The target was a protein N-acetyltransferase of the RimJ/RimL family from Eubacteriales.

Target sequence: MLRLRPFKKCDADTVISWIKSEKIFRFWCADRFESYPITGQDLVDQYEGLAGNDDIFHFVMYDENGIAGHFNIRFPDRNDIDTVRLGYVIVDDSRRGQGLGKQMIKMAIDYAFEFMGAQKVTIGVFRENPAALNCYLASGFCDTGVVEHYSCMGEDWECLELEISKAKSQ

Starting minibinder: MKLKRIKELPATDEDVKLFNKIKLDGDSDEEEVAYPARKEIDGKKRWVAFVKNKKTKELSLYLVD

Modelled complex:
Amino acid sequence: MLRLRPFKKCDADTVISWIKSEKIFRFWCADRFESYPITGQDLVDQYEGLAGNDDIFHFVMYDENGIAGHFNIRFPDRNDIDTVRLGYVIVDDSRRGQGLGKQMIKMAIDYAFEFMGAQKVTIGVFRENPAALNCYLASGFCDTGVVEHYSCMGEDWECLELEISKAKSQ
Amino acid sequence: MKLKRIKELPATDEDVKLFNKIKLDGDSDEEEVAYPARKEIDGKKRWVAFVKNKKTKELSLYLVD
């Protein structure tokens, strides 16, 4: 039913359409874009600007009804091939209450651990976004105690650093 | 994401099983869909691409750079 594929340019307008407020926009991208709103082309342009580095991979989750979610996986430190980071995590806002966020995070973790050979997955979540925080904790992420600060919408927002480690077989 | 293919590798039964387990898409607008991965080859973790052909449904593996 639900499957992953690489993000395509034609997905961009749909992903942007899920963002219904500036607050959700900042939860999604922090300070990665100077102003809200943005267009699908603005997102494509940012992704094309990153393509030469090959440290980031963009995905959509989809089913028979269309794309249902989006995320990327990146290496925050090229010298640490065992750690990857999820970013730009968002699901179709019209399909809330179906557990799509938790399902997508599980698929992303499985991809990171099984396809990319990672040993640890990290993600940031704003303290002001308890729905996402609870989703990530329920998915097995743990709060590291590390906090990053962002200036968003004229306020100081705390971004909690979470992580999950691959279970080891003996 | 753009991975330059260097050399085709034979996909093992384990590779096919992993591809099917992860629920990756063979149905796309393009002839082929490439999925980045890392695999241990000769004691080193290397970038590879799992490539699914939309038409034939065949899975191929490439060493990439």
């Amino acid at each position: 039913m639900l499957r992953l594929r690489p993000f395509k340019k034609c997905d961009a307008d749909t992903v942007i359409s899920w963002i219904k407020s500036e607050k959700i926009f900042r939860f999604w991208c922090a300070d990665r874009f100077e102003s809200y709103p943005i267009t699908g082309q603005d997102l494509v342009d940012q992704y094309e600007g990153l393509a030469g580095n090959d440290d980031i991979f963009h995905f959509v989750m989809y089913d028979e009804n269309g794309i249902a979610g989006h995320f990327n996986i990146r290496f925050p430190d090229r010298n640490d091939i065992d750690t990857v980071r999820l970013g730009y995590v968002i699901v179709d806002d019209s399909r809330r209450g179906q557990g799509l966020g938790k399902q997508m995070i599980k698929m992303a973790i499985d991809y990171a651990f099984e396809f990319m050979g990672a040993q640890k997955v990290t993600i940031g979540v704003f303290r002001e976004n308890p729905a996402a925080l609870n989703c990530y904790l329920a998915s097995g992420f743990c709060d590291t105690g590390v906090v990053e600060h962002y200036s968003c919408m004229g306020e100081d927002w705390e971004c909690l650093e979470l992580e999950i480690s691959k279970a080891k077989s003996q | 994401m753009k991975l330059k293919r260097i050399k085709e590798l034979p996909a093992t039964d384990e590779d096919v099983k992993l591809f099917n387990k992860i629920k990756l898409d063979g149905d796309s607008d393009e002839e082929e869909v490439a999925y980045p991965a890392r695999k241990e080859i000769d004691g080193k973790k290397r970038w590879v691409a799992f490539v699914k052909n939309k038409k034939t449904k065949e899975l191929s593996l490439y060493l990439v750079d």

All structures and effects described here were predicted by computer, and none was measured in an experiment.

The first mutant carried A34L, at a strand position where the binder's alanine only grazed target Pro6. It was expected to be a weaker binder than its parent, the starting design, and was dropped. Leucine reached target Tyr111 and Phe115, but binder Val33 and Tyr35 lost their packing against target Pro6, suggesting that the extra bulk displaced the strand.

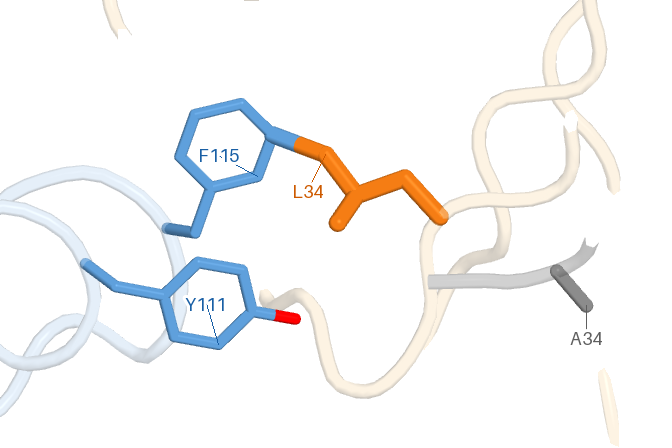
A34L beside target Tyr111 and Phe115, with the old side chain gray, the new one orange and target residues blue. In every panel, a dashed line is a polar contact in that particular model; the text follows the consensus of the predictions, so the two can differ.

I22L altered a helix residue that lay against target Asp110, Glu114 and Phe115. The change was predicted to improve binding, and this mutant became the parent. Leucine touched the same residues, so its different branching may simply have fitted the target helix better.

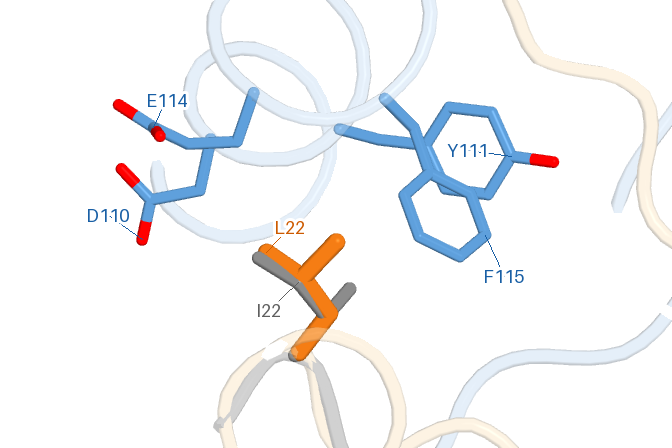
I22L with target Asp110, Tyr111, Glu114 and Phe115.

A11V, L22I, G26S and L61I came together; of the old residues, only Leu22 had steady target contacts. The prediction was for impaired binding, so the parent stayed. Binder Ile22 lost target Asp110, and Ser26 merely brushed target Tyr62. The reversal at position 22 was a plausible cause, given the previous result.

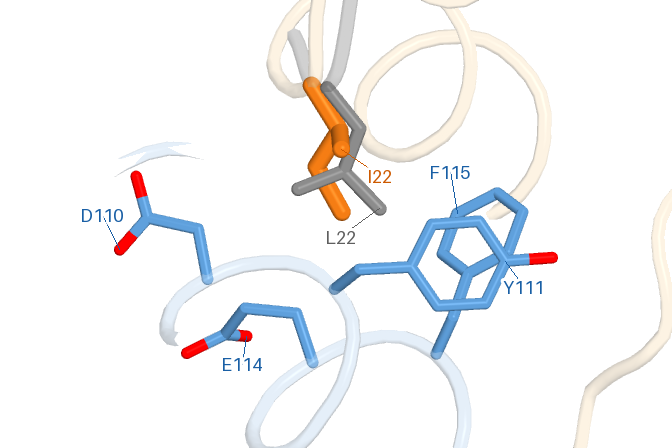
L22I with target Asp110, Tyr111, Glu114 and Phe115.

The next mutant combined L18A, D27S, D29E and F50N. Binder Leu18 had rested on target Glu114 and Phe115, and Phe50 on that same phenylalanine, while both aspartates made only glancing contacts. A much weaker binder was expected, and it was discarded. Ala18 hardly reached the target, and Asn50 put a polar amide against the aromatic ring, so poorer hydrophobic cover probably contributed.

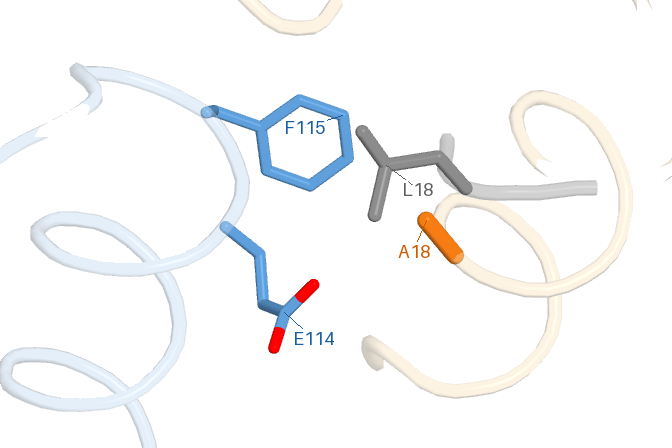
L18A beside target Glu114 and Phe115.

D27N and W47F replaced an aspartate that skimmed target Arg5, Lys8 and Tyr62, and a tryptophan lying against target Phe57 and Phe75. Predicted binding was about the same, and neither change was kept. Binder Asn27 settled against target Tyr62, while Phe47 retained both aromatic partners, suggesting that a smaller ring sufficed.

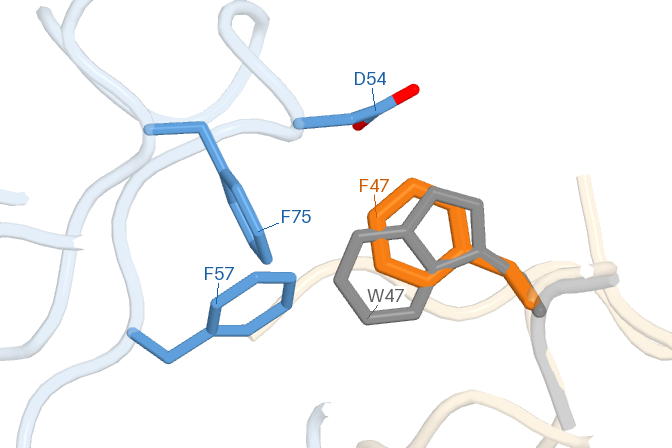
W47F with target Asp54, Phe57 and Phe75.

F50L exchanged a binder ring that touched target Phe115 for an aliphatic side chain. This was predicted to impair binding and was rejected. Leucine still met target Phe115, but binder Phe19 no longer did, so the cost may have come from rearranged packing nearby.

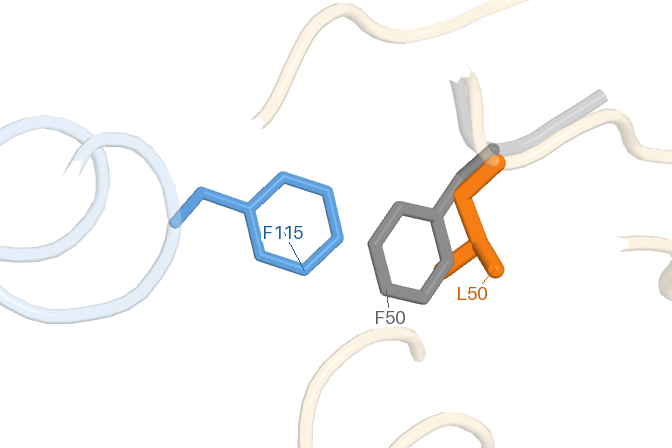
F50L next to target Phe115.

F19L, K23N, K52F and K54R followed. Binder Phe19 had contacted target Phe115, and Lys23 had touched target Met107 and paired backbones with target Leu4; the other two had no steady partners. With binding expected to be essentially unchanged, the parent stood. New hydrogen bonds, from binder Asn23 to target Arg3 and binder Arg54 to target Tyr62, may have offset the lost pairing and looser packing.

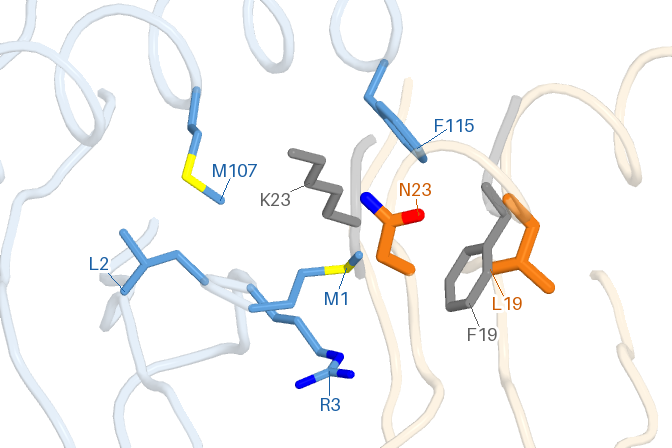
K23N and F19L with target Met1, Leu2, Arg3, Met107 and Phe115.

Another mutant joined K23Y, D25Y, A34G and F50Y. The old residues had, respectively, hydrogen-bonded to target Leu4, formed a salt bridge with target Arg3, grazed target Pro6 and leaned on target Phe115. The set was predicted to impair binding severely and was abandoned. Binder Tyr25 found target Pro6 and Tyr111, but the backbone bond and salt bridge disappeared. Two bulky rings may have pushed the loop off the target strand.

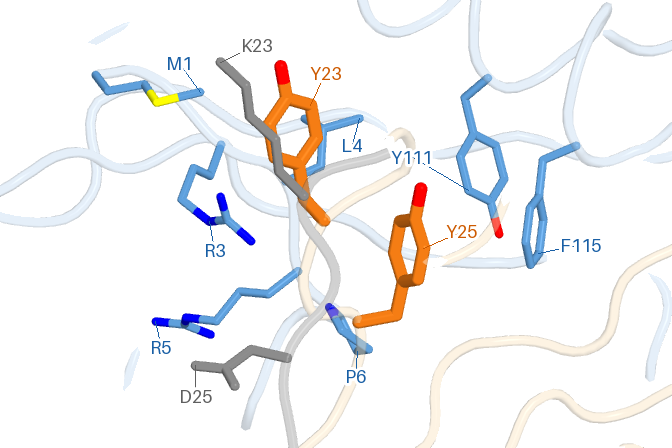
D25Y and K23Y near target Arg3, Leu4, Pro6 and Tyr111, with the old binder laid onto the new pose.

P36D and A37V changed adjacent strand residues. Proline had nestled against target Phe57 and Met116, its backbone hydrogen-bonded to target Tyr111, while alanine met target Phe115. This mutant was expected to be a far weaker binder and went no further. It could not be placed reliably on the target, so contacts offered no explanation, though burying a charge in a hydrophobic patch is generally costly.

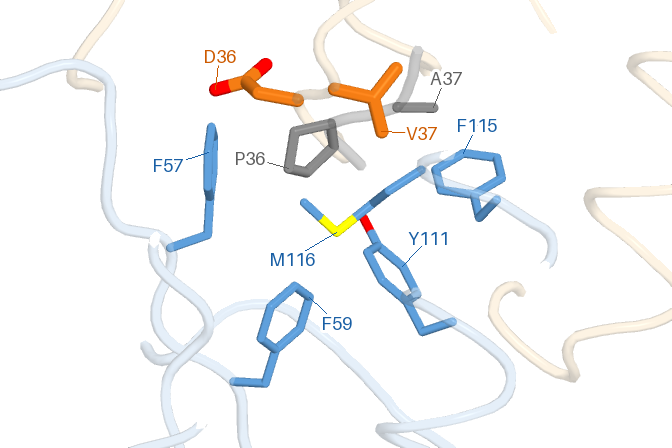
P36D and A37V with target Phe57, Phe59, Tyr111, Phe115 and Met116.

G26T and F50V replaced a loop glycine with no steady partner and the ring beside target Phe115. Together they were predicted to improve binding, and both entered the parent. The backbone of binder Thr26 hydrogen-bonded to target Tyr62, Val50 kept the contact with target Phe115, and Leu22 gained target Tyr111. A firmer loop or better packing could have been responsible, but neither change was tested alone.

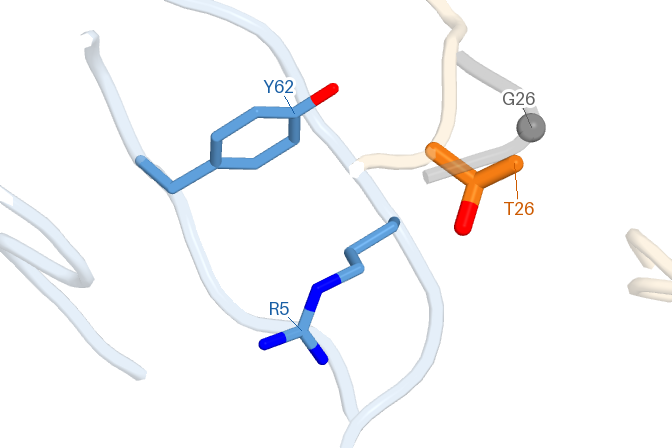
G26T beside target Arg5 and Tyr62.

E30D shortened a binder loop residue that lightly touched target Lys8. No real difference in binding was predicted, and the parent was retained. Aspartate formed a salt bridge with that lysine, but such pairs often add little when water competes for both charges.

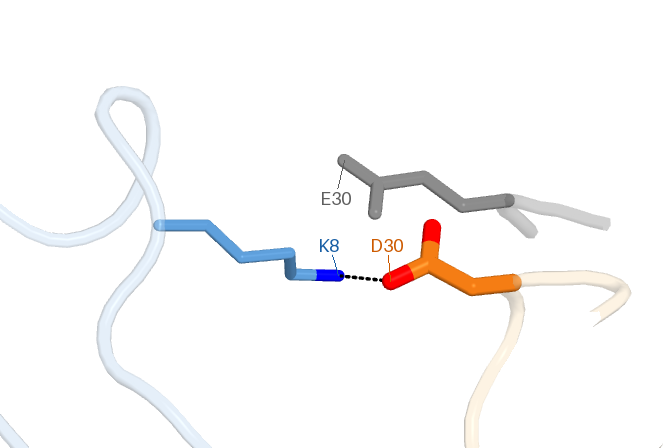
E30D next to target Lys8.

D25K and P36E were tried as a pair. Binder Asp25 had contacted target Arg3, Leu4 and Tyr62, and Pro36 had sat among target Phe57, Phe59 and Met116. Binding was predicted to be greatly impaired, so both were dropped. Lys25 brought a positive charge near target Arg5, and Glu36 lost target Phe59 and Met116. Charge repulsion and an acid in a nonpolar site were both plausible causes.

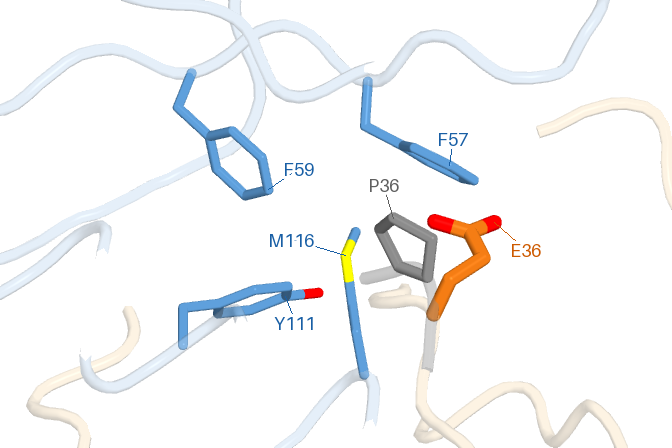
P36E among target Phe57, Phe59, Tyr111 and Met116.

E30D returned alongside Y35F. The glutamate had brushed target Lys8, while the tyrosine lay over target Arg5 and Pro6 and hydrogen-bonded to the backbone of target Leu4. Expected to be a stronger binder, this mutant became the parent. Binder Phe35 kept the packing without the hydrogen bond, and Asp30 had no steady contact. Since E30D alone had been neutral, Y35F probably supplied the gain, perhaps because the hydroxyl's bond did not repay its removal from water.

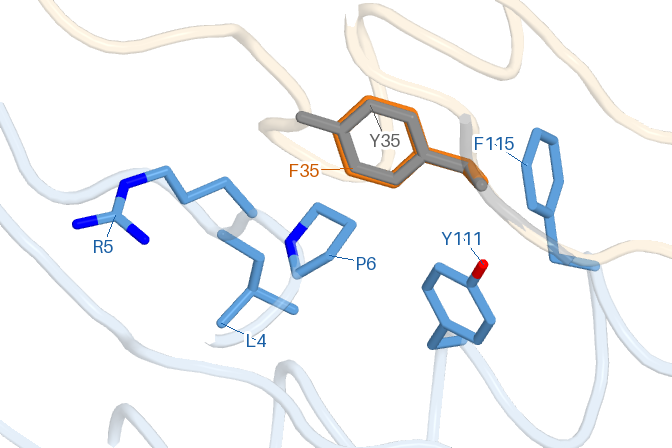
Y35F with target Leu4, Arg5, Pro6, Tyr111 and Phe115.

D25Q and F35Y changed the binder's aspartate at target Arg3 and Leu4 and its ring over target Arg5 and Pro6. The result was expected to be a much weaker binder and was set aside. Both new residues held those contacts, yet binder Thr26 and Asp27 let go of target Tyr62. A disturbed loop may have compounded the cost of restoring the hydroxyl.

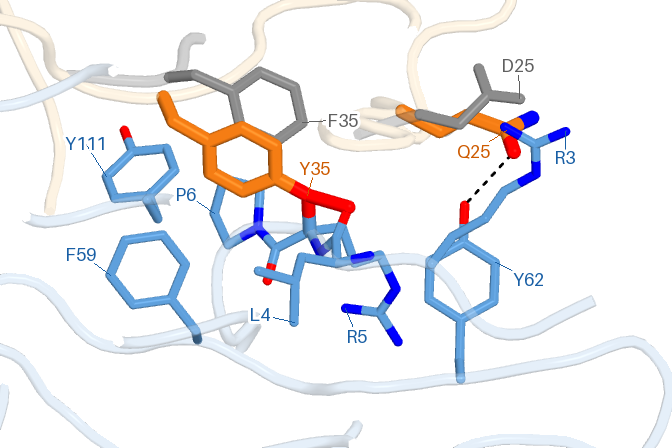
F35Y and D25Q near target Arg3, Leu4, Arg5, Pro6 and Tyr62.

L24P and V50F replaced a leucine touching target Leu4, Tyr111 and Phe115, and a valine that also met that phenylalanine. The pair was predicted to impair binding and was not adopted. Binder Pro24 had no steady contact, and neighboring Lys23 lost its backbone bond to target Leu4. Proline likely removed a hydrophobic anchor and distorted the loop.

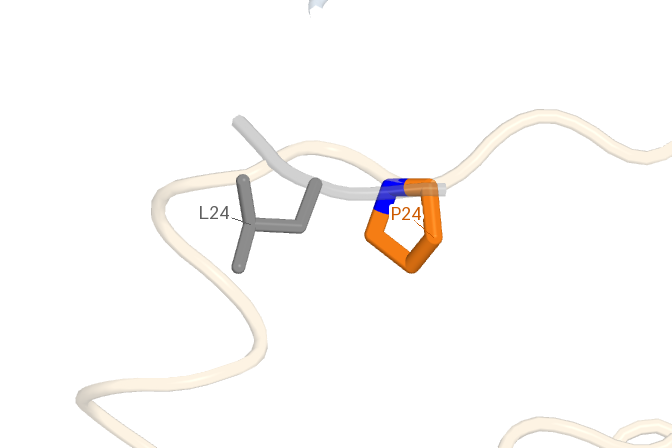
L24P, with the old binder laid onto the new pose.

K23G was then combined with F35Y. The lysine had contacted target Arg3, Leu4 and Met107, and the phenylalanine target Arg5 and Pro6. A weaker binder was expected, leaving the parent in place. Binder Gly23 kept only the backbone bond, and Tyr35 hydrogen-bonded to target Leu4 and touched target Tyr111. Either greater loop flexibility or the returning hydroxyl could have accounted for the loss.

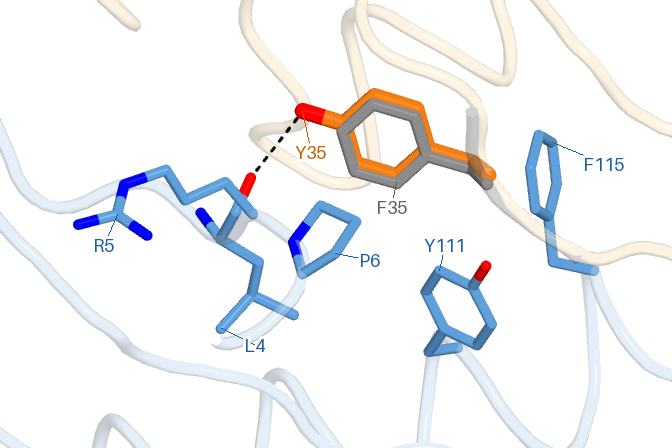
F35Y with target Leu4, Arg5, Pro6, Tyr111 and Phe115.

K7E and K23N removed two binder lysines, the first without a steady partner and the second touching target Arg3, Leu4 and Met107. The changes were predicted neither to improve nor to impair binding, and were not kept. Asn23 preserved just the bond to target Leu4, suggesting that the backbone mattered more here than lysine's packing.

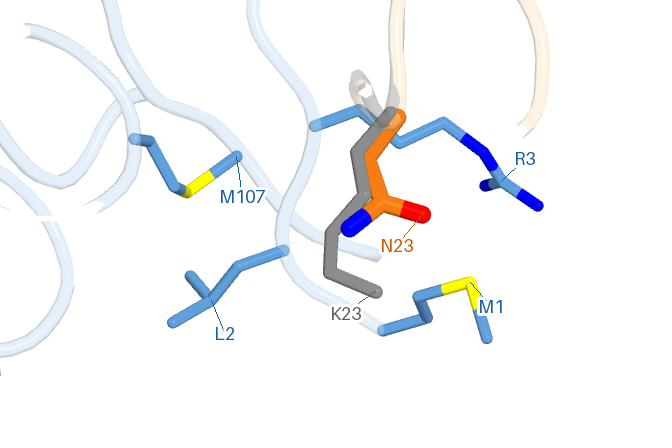
K23N near target Met1, Leu2, Arg3 and Met107.

I6K, E31P, W47F and L61I arrived together. Among the old binder residues, only Trp47 steadily touched the target, at Phe57 and Phe75. The combination was predicted to improve binding, and all four were carried forward. Phe47 kept only target Phe57, while binder Asp30 gained a salt bridge to target Lys8 and Phe35 reached target Leu4. Proline may have stiffened the loop, but no single change could be credited.

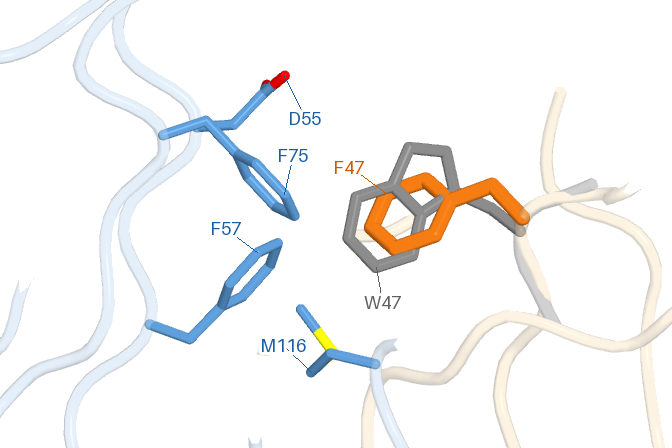
W47F with target Asp55, Phe57, Phe75 and Met116.

S28P replaced a binder loop serine resting against target Lys8. This mutant was expected to be a weaker binder and was rejected. Proline made no steady contact, and binder Asp27 left target Tyr62 and paired with target Lys8, suggesting an unhelpful shift in the loop.

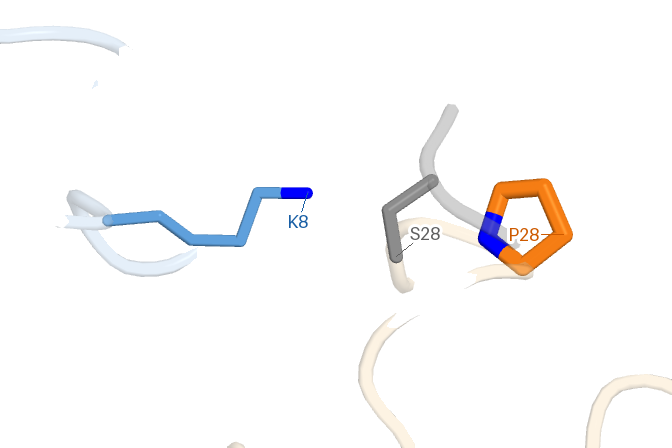
S28P beside target Lys8.

The best design overall carried I6K, I22L, G26T, E30D, E31P, Y35F, W47F, F50V and L61I. It was expected to be a far stronger binder than the starting design, and its interface was modelled with confidence.

Final sequence: MKLKRKKELPATDEDVKLFNKLKLDTDSDDPEVAFPARKEIDGKKRFVAVVKNKKTKELSIYLVD

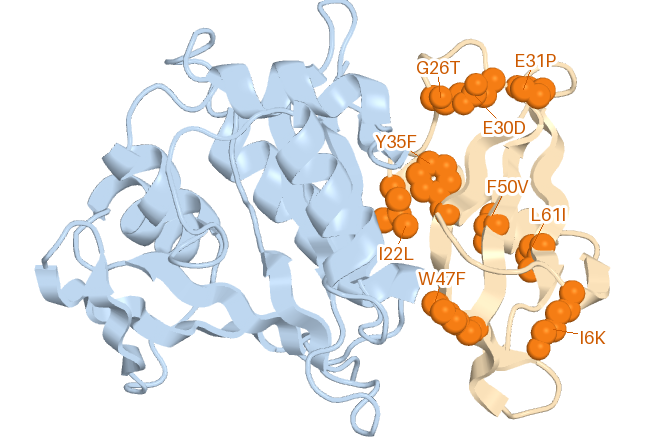
The final complex, with the target pale blue, the binder pale orange and side chains that differ from the start as orange spheres.

The predictions favored hydrophobic cover for the target helix bearing Tyr111 and Phe115, supplied by binder leucines at 18, 22 and 24, with Ala37 and Val50. Position 50 followed no simple size rule, since leucine alone was unfavorable and valine advanced only with Thr26. On the binder strand, they favored a small residue at 34, phenylalanine at 35 over target Arg5 and Pro6, and proline at 36 against target Phe57, Phe59 and Met116. Either aromatic residue tried at 47 served beside target Phe57.

The favored polar contacts relied largely on the binder's backbone: Lys23 and Asp25 bonded to target Leu4, Thr26 to target Tyr62, and Arg38 to target Phe115. An extra salt bridge alone brought no predicted gain. Mostly on the evidence of combined changes, the predictions argued against acids at binder position 36, replacing Asp25, trimming Leu18, polar groups at 50, and proline at 24 or 28.